The binder covered a largely helical surface of a DUF924 domain-containing protein, where leucines, alanines and aromatic rings lay among charged and polar side chains. Every structure and every effect on binding described here came from computational prediction, and none was measured.

The target sequence was: MEHFWFRRLNPGQWFDPDDAVDAELRRRFAPDLAALWTQAPHSFLTDPHTALAAVLLFDQLPRNLFRGTSTAFAFDPLAQRITHGALARGFDRVLRPEQRVFLAMPLMHSEQIADQLRSLRFFTRLGLPANRAFAVDHYRMIARFGRFPHRNDALGRTSTPAEQRAVEQGFAW

The starting design, a minibinder of 74 residues, was: GLTLLEKLLNILASFVYEMALSKTGDEKIASFAAQLFRDMFASDEEREKVFKSMTGEERELVYKLVGAVLFSSS

A model of the two together, with the target as the first chain:
């Protein structure tokens, strides 16, 4: 007889931020970030799997540990350098499509328009419609504002009225 | 010693486990989530073995959970 715990769980809760969860995860995992982030970017570029794991760690872990603060984005330059190095080495070609999504995610998270254009091309070629739609939405924000308006509070940046309206309309991923 | 890859995967799998455990309170779901994460780096044969151990409903739910854990908004 199969267990029924999947049916008893409320999946809606899984997509909502939770400050208590984030605080406990900060305590457990921030030391790992501190130990690793000082390593030279090329030290993560020995092979496709190491590069992918490092990108996941520097792009995703801080966003989970430090929501609402500038620290959530502080590792993006490192993750972006690893992504650029991995793509230059052709590492994406040996990865499965779902792995390529994560390898390239730092481009979609970049406030540099050149990275957004590369993201749009990458995710369009990948052929996964939901990821392409995300890449388009991110590109449009940078093309319009030059930055992600929903990050302004965390980064101490004053929003324009147009940016405030965009965030109010739900452009906050 | 552990290779750099092994260290990174251990940190990430532990993170996925703790996120899933905190959100569900369920150690078995957390173990499935951590295992699914490790399967991103596993052979197709190993992945297929894990998938066969789950129902279709379980696979869909665990995929949504891992996506929610790893896919942060920018």
């Amino acid at each position: 007889m199969e267990h029924f715990w999947f049916r008893r769980l409320n999946p809606g809760q899984w997509f909502d931020p939770d400050d208590a969860v984030d605080a406990e995860l900060r305590r457990r995992f921030a030391p790992d970030l501190a130990a690793l982030w000082t390593q030279a970017p090329h030290s993560f570029l020995t092979d496709p799997h190491t590069a992918l794991a490092a990108v996941l760690l520097f792009d995703q872990l801080p966003r989970n540990l430090f929501r609402g603060t500038s620290t959530a984005f502080a590792f993006d330059p490192l993750a972006q350098r690893i992504t650029h190095g991995a793509l230059a080495r052709g590492f994406d070609r040996v990865l499965r499509p779902e792995q390529r999504v994560f390898l390239a995610m730092p481009l979609m998270h970049s406030e540099q328009i050149a990275d957004q254009l590369r993201s749009l091309r990458f995710f369009t070629r990948l052929g996964l419609p939901a990821n392409r739609a995300f890449a388009v939405d991110h590109y449009r924000m940078i093309a319009r504002f030059g930055r992600f308006p929903h990050r302004n509070d965390a980064l101490g940046r004053t929003s324009t009225p147009a940016e405030q309206r965009a965030v109010e309309q739900g452009f906050a991923w | 010693g552990l290779t750099l890859l092994e260290k990174l995967l251990n940190i990430l799998a532990s993170f996925v486990y703790e996120m899933a455990l905190s959100k569900t309170g369920d150690e078995k779901i957390a173990s499935f989530a951590a295992q699914l994460f490790r399967d991103m780096f596993a052979s197709d044969e190993e992945r297929e073995k894990v998938f066969k151990s789950m129902t279709g409903e379980e696979r869909e739910l665990v995929y949504k959970l891992v996506g929610a854990v790893l896919f942060s908004s920018s």

The binder had four helices. The first laid L8, L12 and F15 along a mostly nonpolar stretch that included target F29, A53 and L57. The second brought M40 to target F102 and F41 to target H49, L52 and A53, while the third paired R47 with target E98. The fourth rested near target W14 and led into a tail that reached target W173.

In trial 1, L5Q was predicted to be tolerated, ranking about level with the start. The leucine, early in helix 1, had rested against target H49. Glutamine kept that contact, added target T50 and formed a hydrogen bond to target D47. An amide was a reasonable match for these polar neighbours, but the extra interactions brought no clear gain, and the start remained the running best.

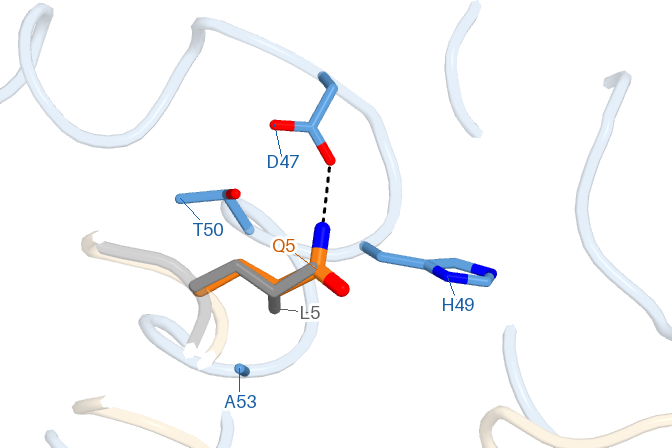
Binder mutation L5Q is shown with the old side chain in gray, the new one in orange, and target D47, H49, T50 and A53 in blue. These views use one predicted model apiece and draw its polar contacts as dashes; the text follows the consensus of the predictions, so the two can differ.

Trial 2 tested L8N, which was predicted to be severely damaging. Binder L8 had packed against target A53 and A54, whose methyl groups offer an amide no hydrogen-bonding partner. The variant could not be placed reliably on the target, so its contacts were unknown, although the cost of burying a polar group was a likely cause. The leucine stayed.

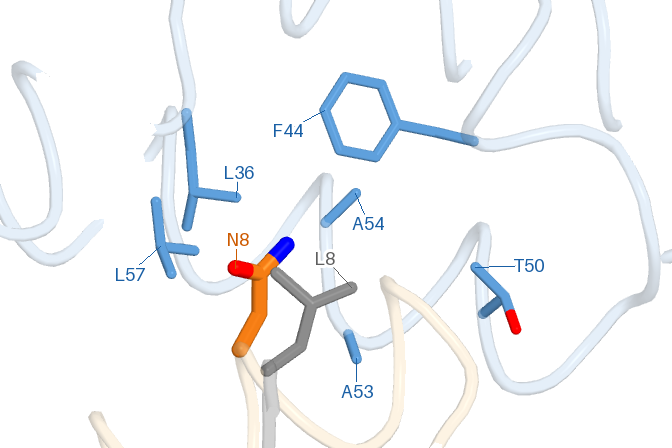
L8N is overlaid on the earlier design's pose, near target F44, A53, A54 and L57.

F15K+L61A, in trial 3, ranked far lower than the start and was dropped. Binder F15 had sat among target L25, F29, L61 and N64, while binder L61, on helix 4, had touched target F6 and W14. No dependable arrangement of the complex emerged. One mutation put a charge where a ring had filled a mainly hydrophobic site, and the other shortened a side chain that had reached two aromatic residues. Either or both could have been responsible.

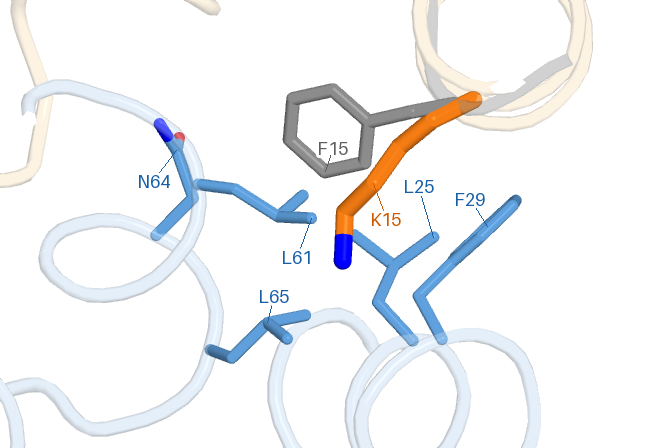
F15K is superimposed on the earlier pose, with target L25, F29, L61, N64 and L65.

Trial 4 combined L8I+Y63E and came out ahead in the prediction. Isoleucine retained the contacts with target A53 and A54 and also reached F44 and L57, suggesting that its branched shape suited this nonpolar patch. On helix 4, Y63 had lacked a consistent partner, whereas the glutamate lay against target F4 and formed a salt bridge with target R7. Nearby packing shifted too, with binder L12 trading target A53 for L61 and binder M40 gaining target W5. The two mutations were never tested separately, so neither could take the credit alone. Both entered the running best.

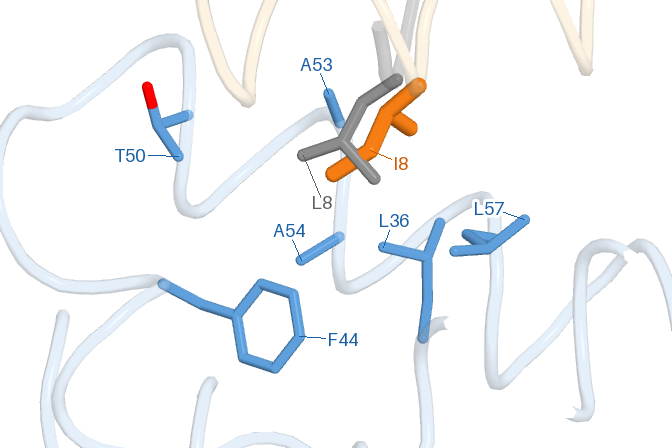
L8I is shown among target L36, F44, T50, A53, A54 and L57.

In trial 5, M40L+L70M ranked about the same as the running best. Leucine at binder position 40 kept the packing with target W5 and F102 and the backbone hydrogen bonds to R96 and Q99, but gave up methionine's packing with L52, E98 and Q99. On helix 4, L70 had also packed against target W5 and F102, while M70 only grazed them and Q60. The lost contacts appeared to be dispensable or offset by small shifts elsewhere. Neither mutation was kept.

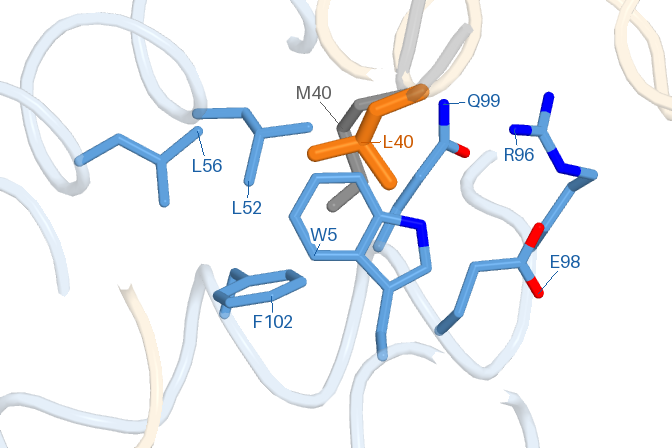
M40L appears with target W5, L52, R96, E98, Q99 and F102.

L70M alone, in trial 6, was predicted to be tolerated. With binder M40 still present, the new methionine lay against target W5 and F102, as leucine had, and extended to L56. Either aliphatic side chain seemed able to cover these rings, and the running best retained its leucine.

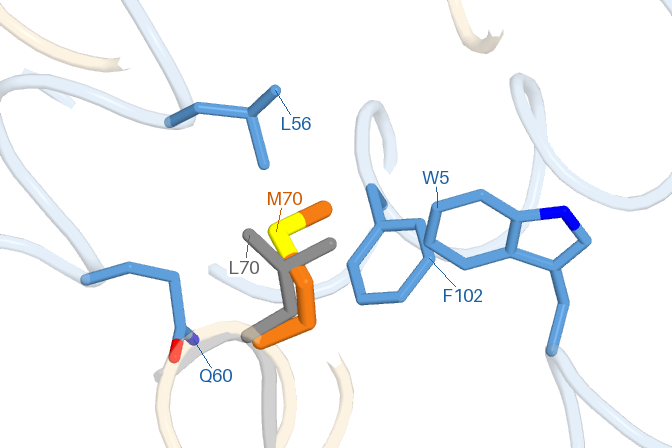
L70M is drawn beside target W5, L56, Q60 and F102.

Trial 7 introduced L12V, which left predicted binding essentially unchanged. From the middle of helix 1, leucine had touched target L56, L57 and L61, whereas the shorter valine reached only L57. A smaller hydrophobic residue apparently sufficed, perhaps because binder I8 and F15 held the helix on either side. The mutation was not carried forward.

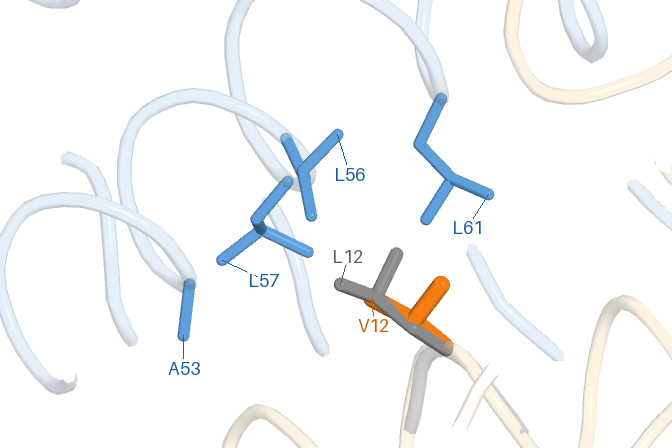
L12V is shown facing target A53, L56, L57 and L61.

F41N, in trial 8, was predicted to diminish binding and was set aside. The phenylalanine at the end of helix 2 had spanned target H49, L52, A53 and L56. Asparagine touched only H49, to which it formed a hydrogen bond, and the binder's tail also lost backbone hydrogen bonds to target Q60 and R151. The new polar interaction was probably poor compensation for uncovering the hydrophobic face of a target helix.

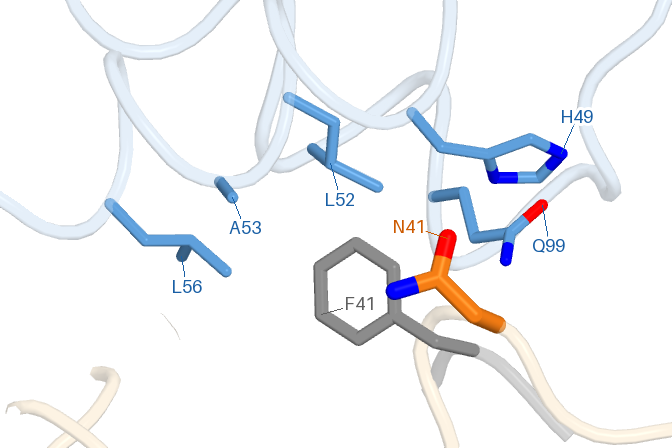
F41N is seen against target H49, L52, A53, L56 and Q99.

With R47W, trial 9 came out far behind in the prediction. The arginine on helix 3 had formed a salt bridge with target E98 and lain against target R96, despite the nearness of like charges. Tryptophan would remove that repulsion, but it would also forfeit the salt bridge and bring a rigid, bulky ring into a charged region. That explanation remained an inference, since the variant yielded no trustworthy binding geometry. Arginine was retained.

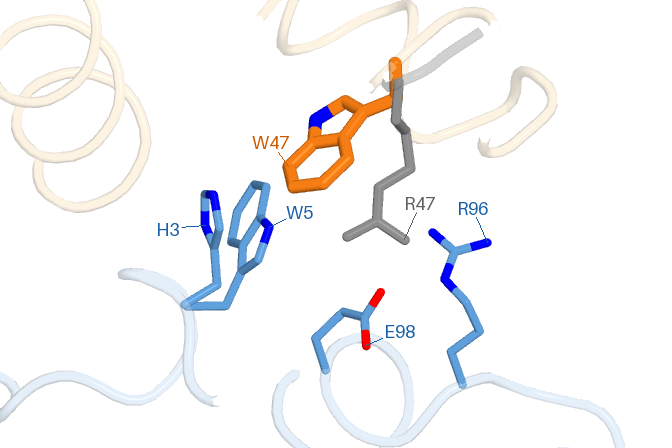
R47W is placed on the earlier design's pose, beside target H3, W5, R96 and E98.

Trial 10 paired I11R+L65E and was inferior by the score. Binder I11 had touched target D32, and arginine added a salt bridge to it, packing with target F29 and a hydrogen bond to the backbone of target R28. On helix 4, however, binder L65 had been resting on target F15, and glutamate found no lasting partner. The salt bridge from binder E63 to target R7 also disappeared. Losses along helix 4 may have outweighed the arginine's gains, but the two effects could not be separated, and both mutations were discarded.

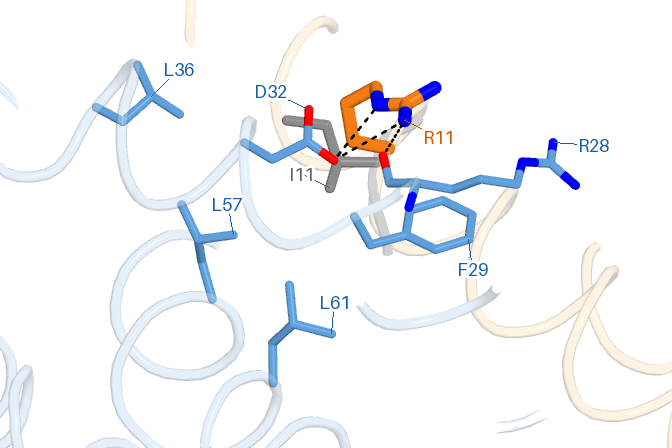
I11R is shown with target R28, F29, D32 and L36.

In trial 11, F71Y was predicted to be neutral. In the running best, this tail residue had contacted target W5, L9, P11 and F102. Tyrosine kept F102 and exchanged the others for M105. The ring seemed to have more than one acceptable resting place, and the added hydroxyl showed no hydrogen bond to the target. Phenylalanine stayed.

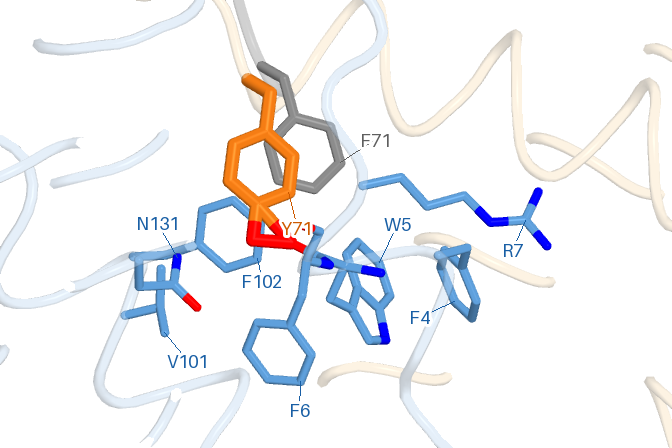
F71Y appears near target F4, W5, F6, R7, V101 and F102.

V69F, in trial 12, was predicted to boost binding. Valine, near the end of helix 4, had contributed only a backbone hydrogen bond to target N64. Phenylalanine preserved that bond and packed against target Q60, L61 and N64, the latter two also contacted by binder F15. The larger ring probably filled space that valine could not reach, extending the packing begun by helix 1. A few contacts elsewhere were lost, including that of binder F71 with target W5, but V69F joined the running best.

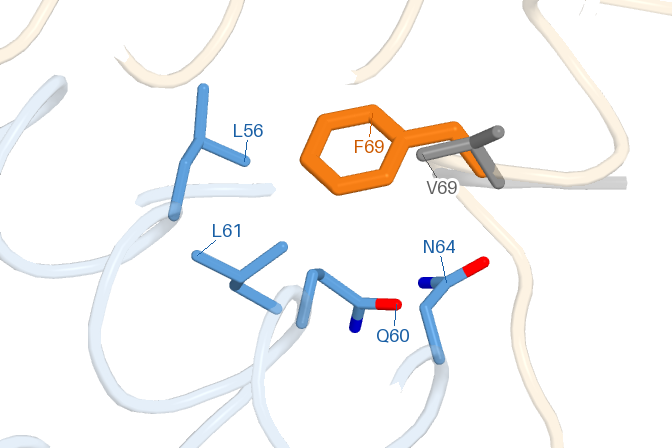
V69F is drawn with target L56, Q60, L61 and N64.

Trial 13 tested S73M, which ranked level with the new running best. The tail serine had touched target W173 and hydrogen bonded to its backbone. Methionine packed against target M105, F134 and W173 and made a backbone hydrogen bond to H138, while binder S72 lost its hydrogen bond to target N64. This looked like an even exchange of polar for nonpolar interactions, and it was not adopted.

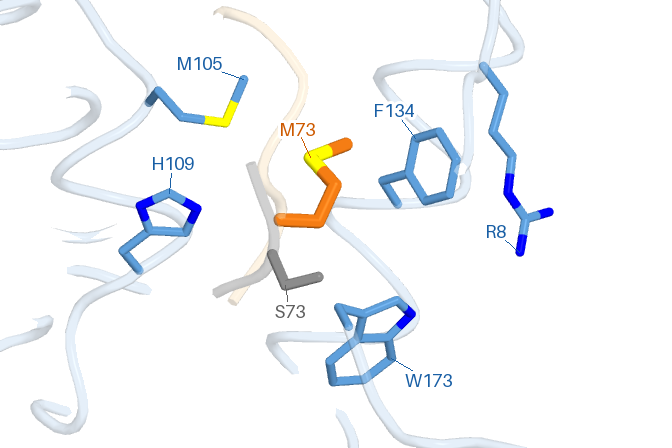
S73M is shown among target R8, M105, H109, F134 and W173.

In trial 14, F41M+K64S ranked lower and was not kept. Methionine held on to target L52, A53 and L56 and made a backbone hydrogen bond to Q99, but lost the ring's contact with H49. On helix 4, lysine had lain across target W14 and F15, whereas serine touched and hydrogen bonded to W14 alone. Binder L61 and L65 also came away from target F15. Thinner packing at either site could have explained the result, which new contacts from binder K23 did not prevent.

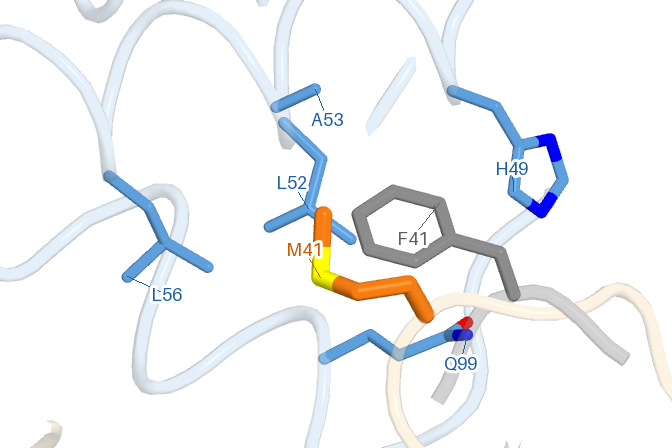
F41M is pictured beside target H49, L52, A53, L56 and Q99.

F41L, the only mutation in trial 15, came out behind in the prediction. Leucine kept target L52 and L56 but missed H49 and A53, so hydrophobic character alone appeared insufficient. Together with the asparagine and methionine variants, this suggested that the breadth of a flat ring was needed to span the histidine and its nonpolar neighbours. Binder F41 remained.

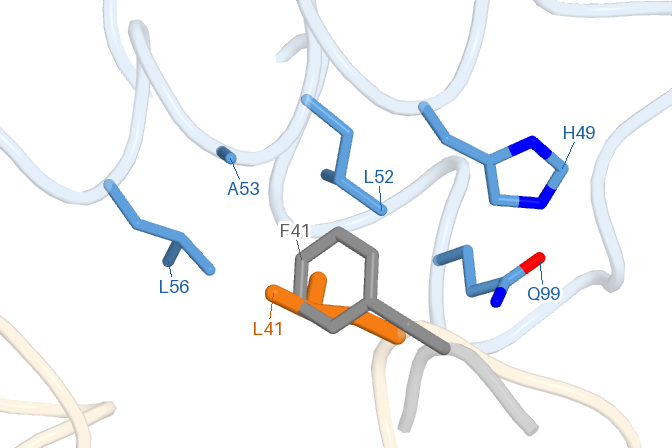
F41L is displayed against target H49, L52, A53, L56 and Q99.

Trial 16 introduced D39S, which was predicted to be advantageous. The aspartate on helix 2 had made only glancing contact with target R96, and serine merely brushed target W5 and R96. Farther away, binder S74 gained packing with target H138 and W173, while binder A68 lost target F15. The local contacts did not explain the improvement. D39S was taken into the running best.

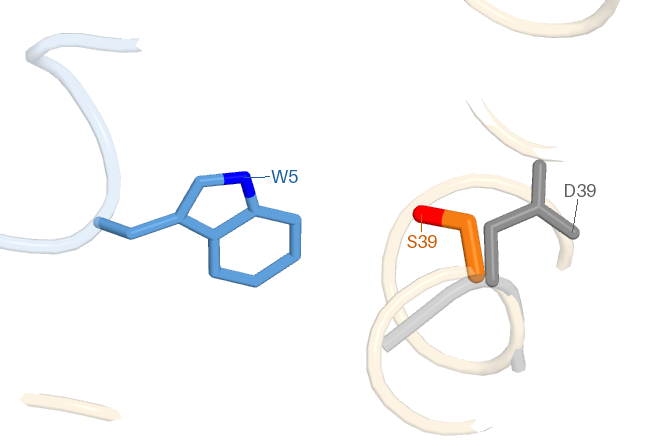
D39S is shown next to target W5.

L65M, in trial 17, was neither superior nor inferior by the score. Methionine lay against target F15 as leucine had, although binder L61 lost its contact with the same ring. Either nonpolar side chain seemed adequate on this face of helix 4, and the running best was left as it stood.

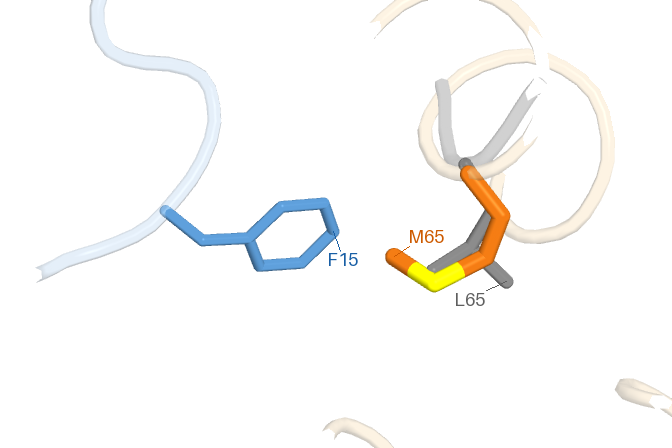
L65M is drawn alongside target F15.

The best design overall carried L8I+D39S+Y63E+V69F and ranked far higher than the start, with a confidently predicted interface. Its sequence was: GLTLLEKILNILASFVYEMALSKTGDEKIASFAAQLFRSMFASDEEREKVFKSMTGEERELVEKLVGAFLFSSS

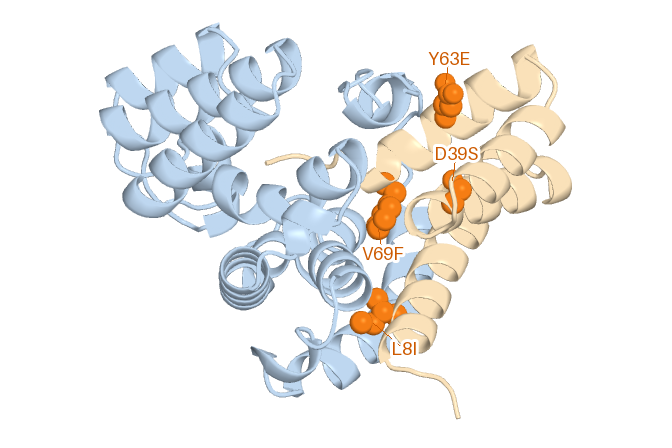
The whole final complex is shown with the target in pale blue, the binder in pale orange and the side chains that differ from the start as orange spheres.

The predictions favored a binder that covered the target's nonpolar helical surface with well-fitted hydrophobic side chains. That meant a branched aliphatic residue at binder position 8 over target A53 and A54, phenylalanine at 41 spanning target H49 to L56, and phenylalanine at 69 against target Q60, L61 and N64. Binder F15 appeared to belong to the same core, although it was changed only in a pair. Around that core, the preferred design had arginine at 47 facing target E98, serine at 39 for reasons that remained unclear, and glutamate at 63, whose own contribution was uncertain and whose salt bridge to target R7 was absent from the final model. Binder positions 5, 12, 40, 65, 70, 71 and 73 each accepted a substitution without clear gain.

The changes to avoid, by these predictions, were a small polar residue at binder position 8 or 41, leucine in place of the ring at 41, and tryptophan at 47. Paired mutations gave less certain warnings against introducing charge at 11, 15 or 65, or shortening the side chains at 61 and 64. New hydrogen bonds and salt bridges did not by themselves assure better predicted binding, particularly in variants that also gave up hydrophobic packing.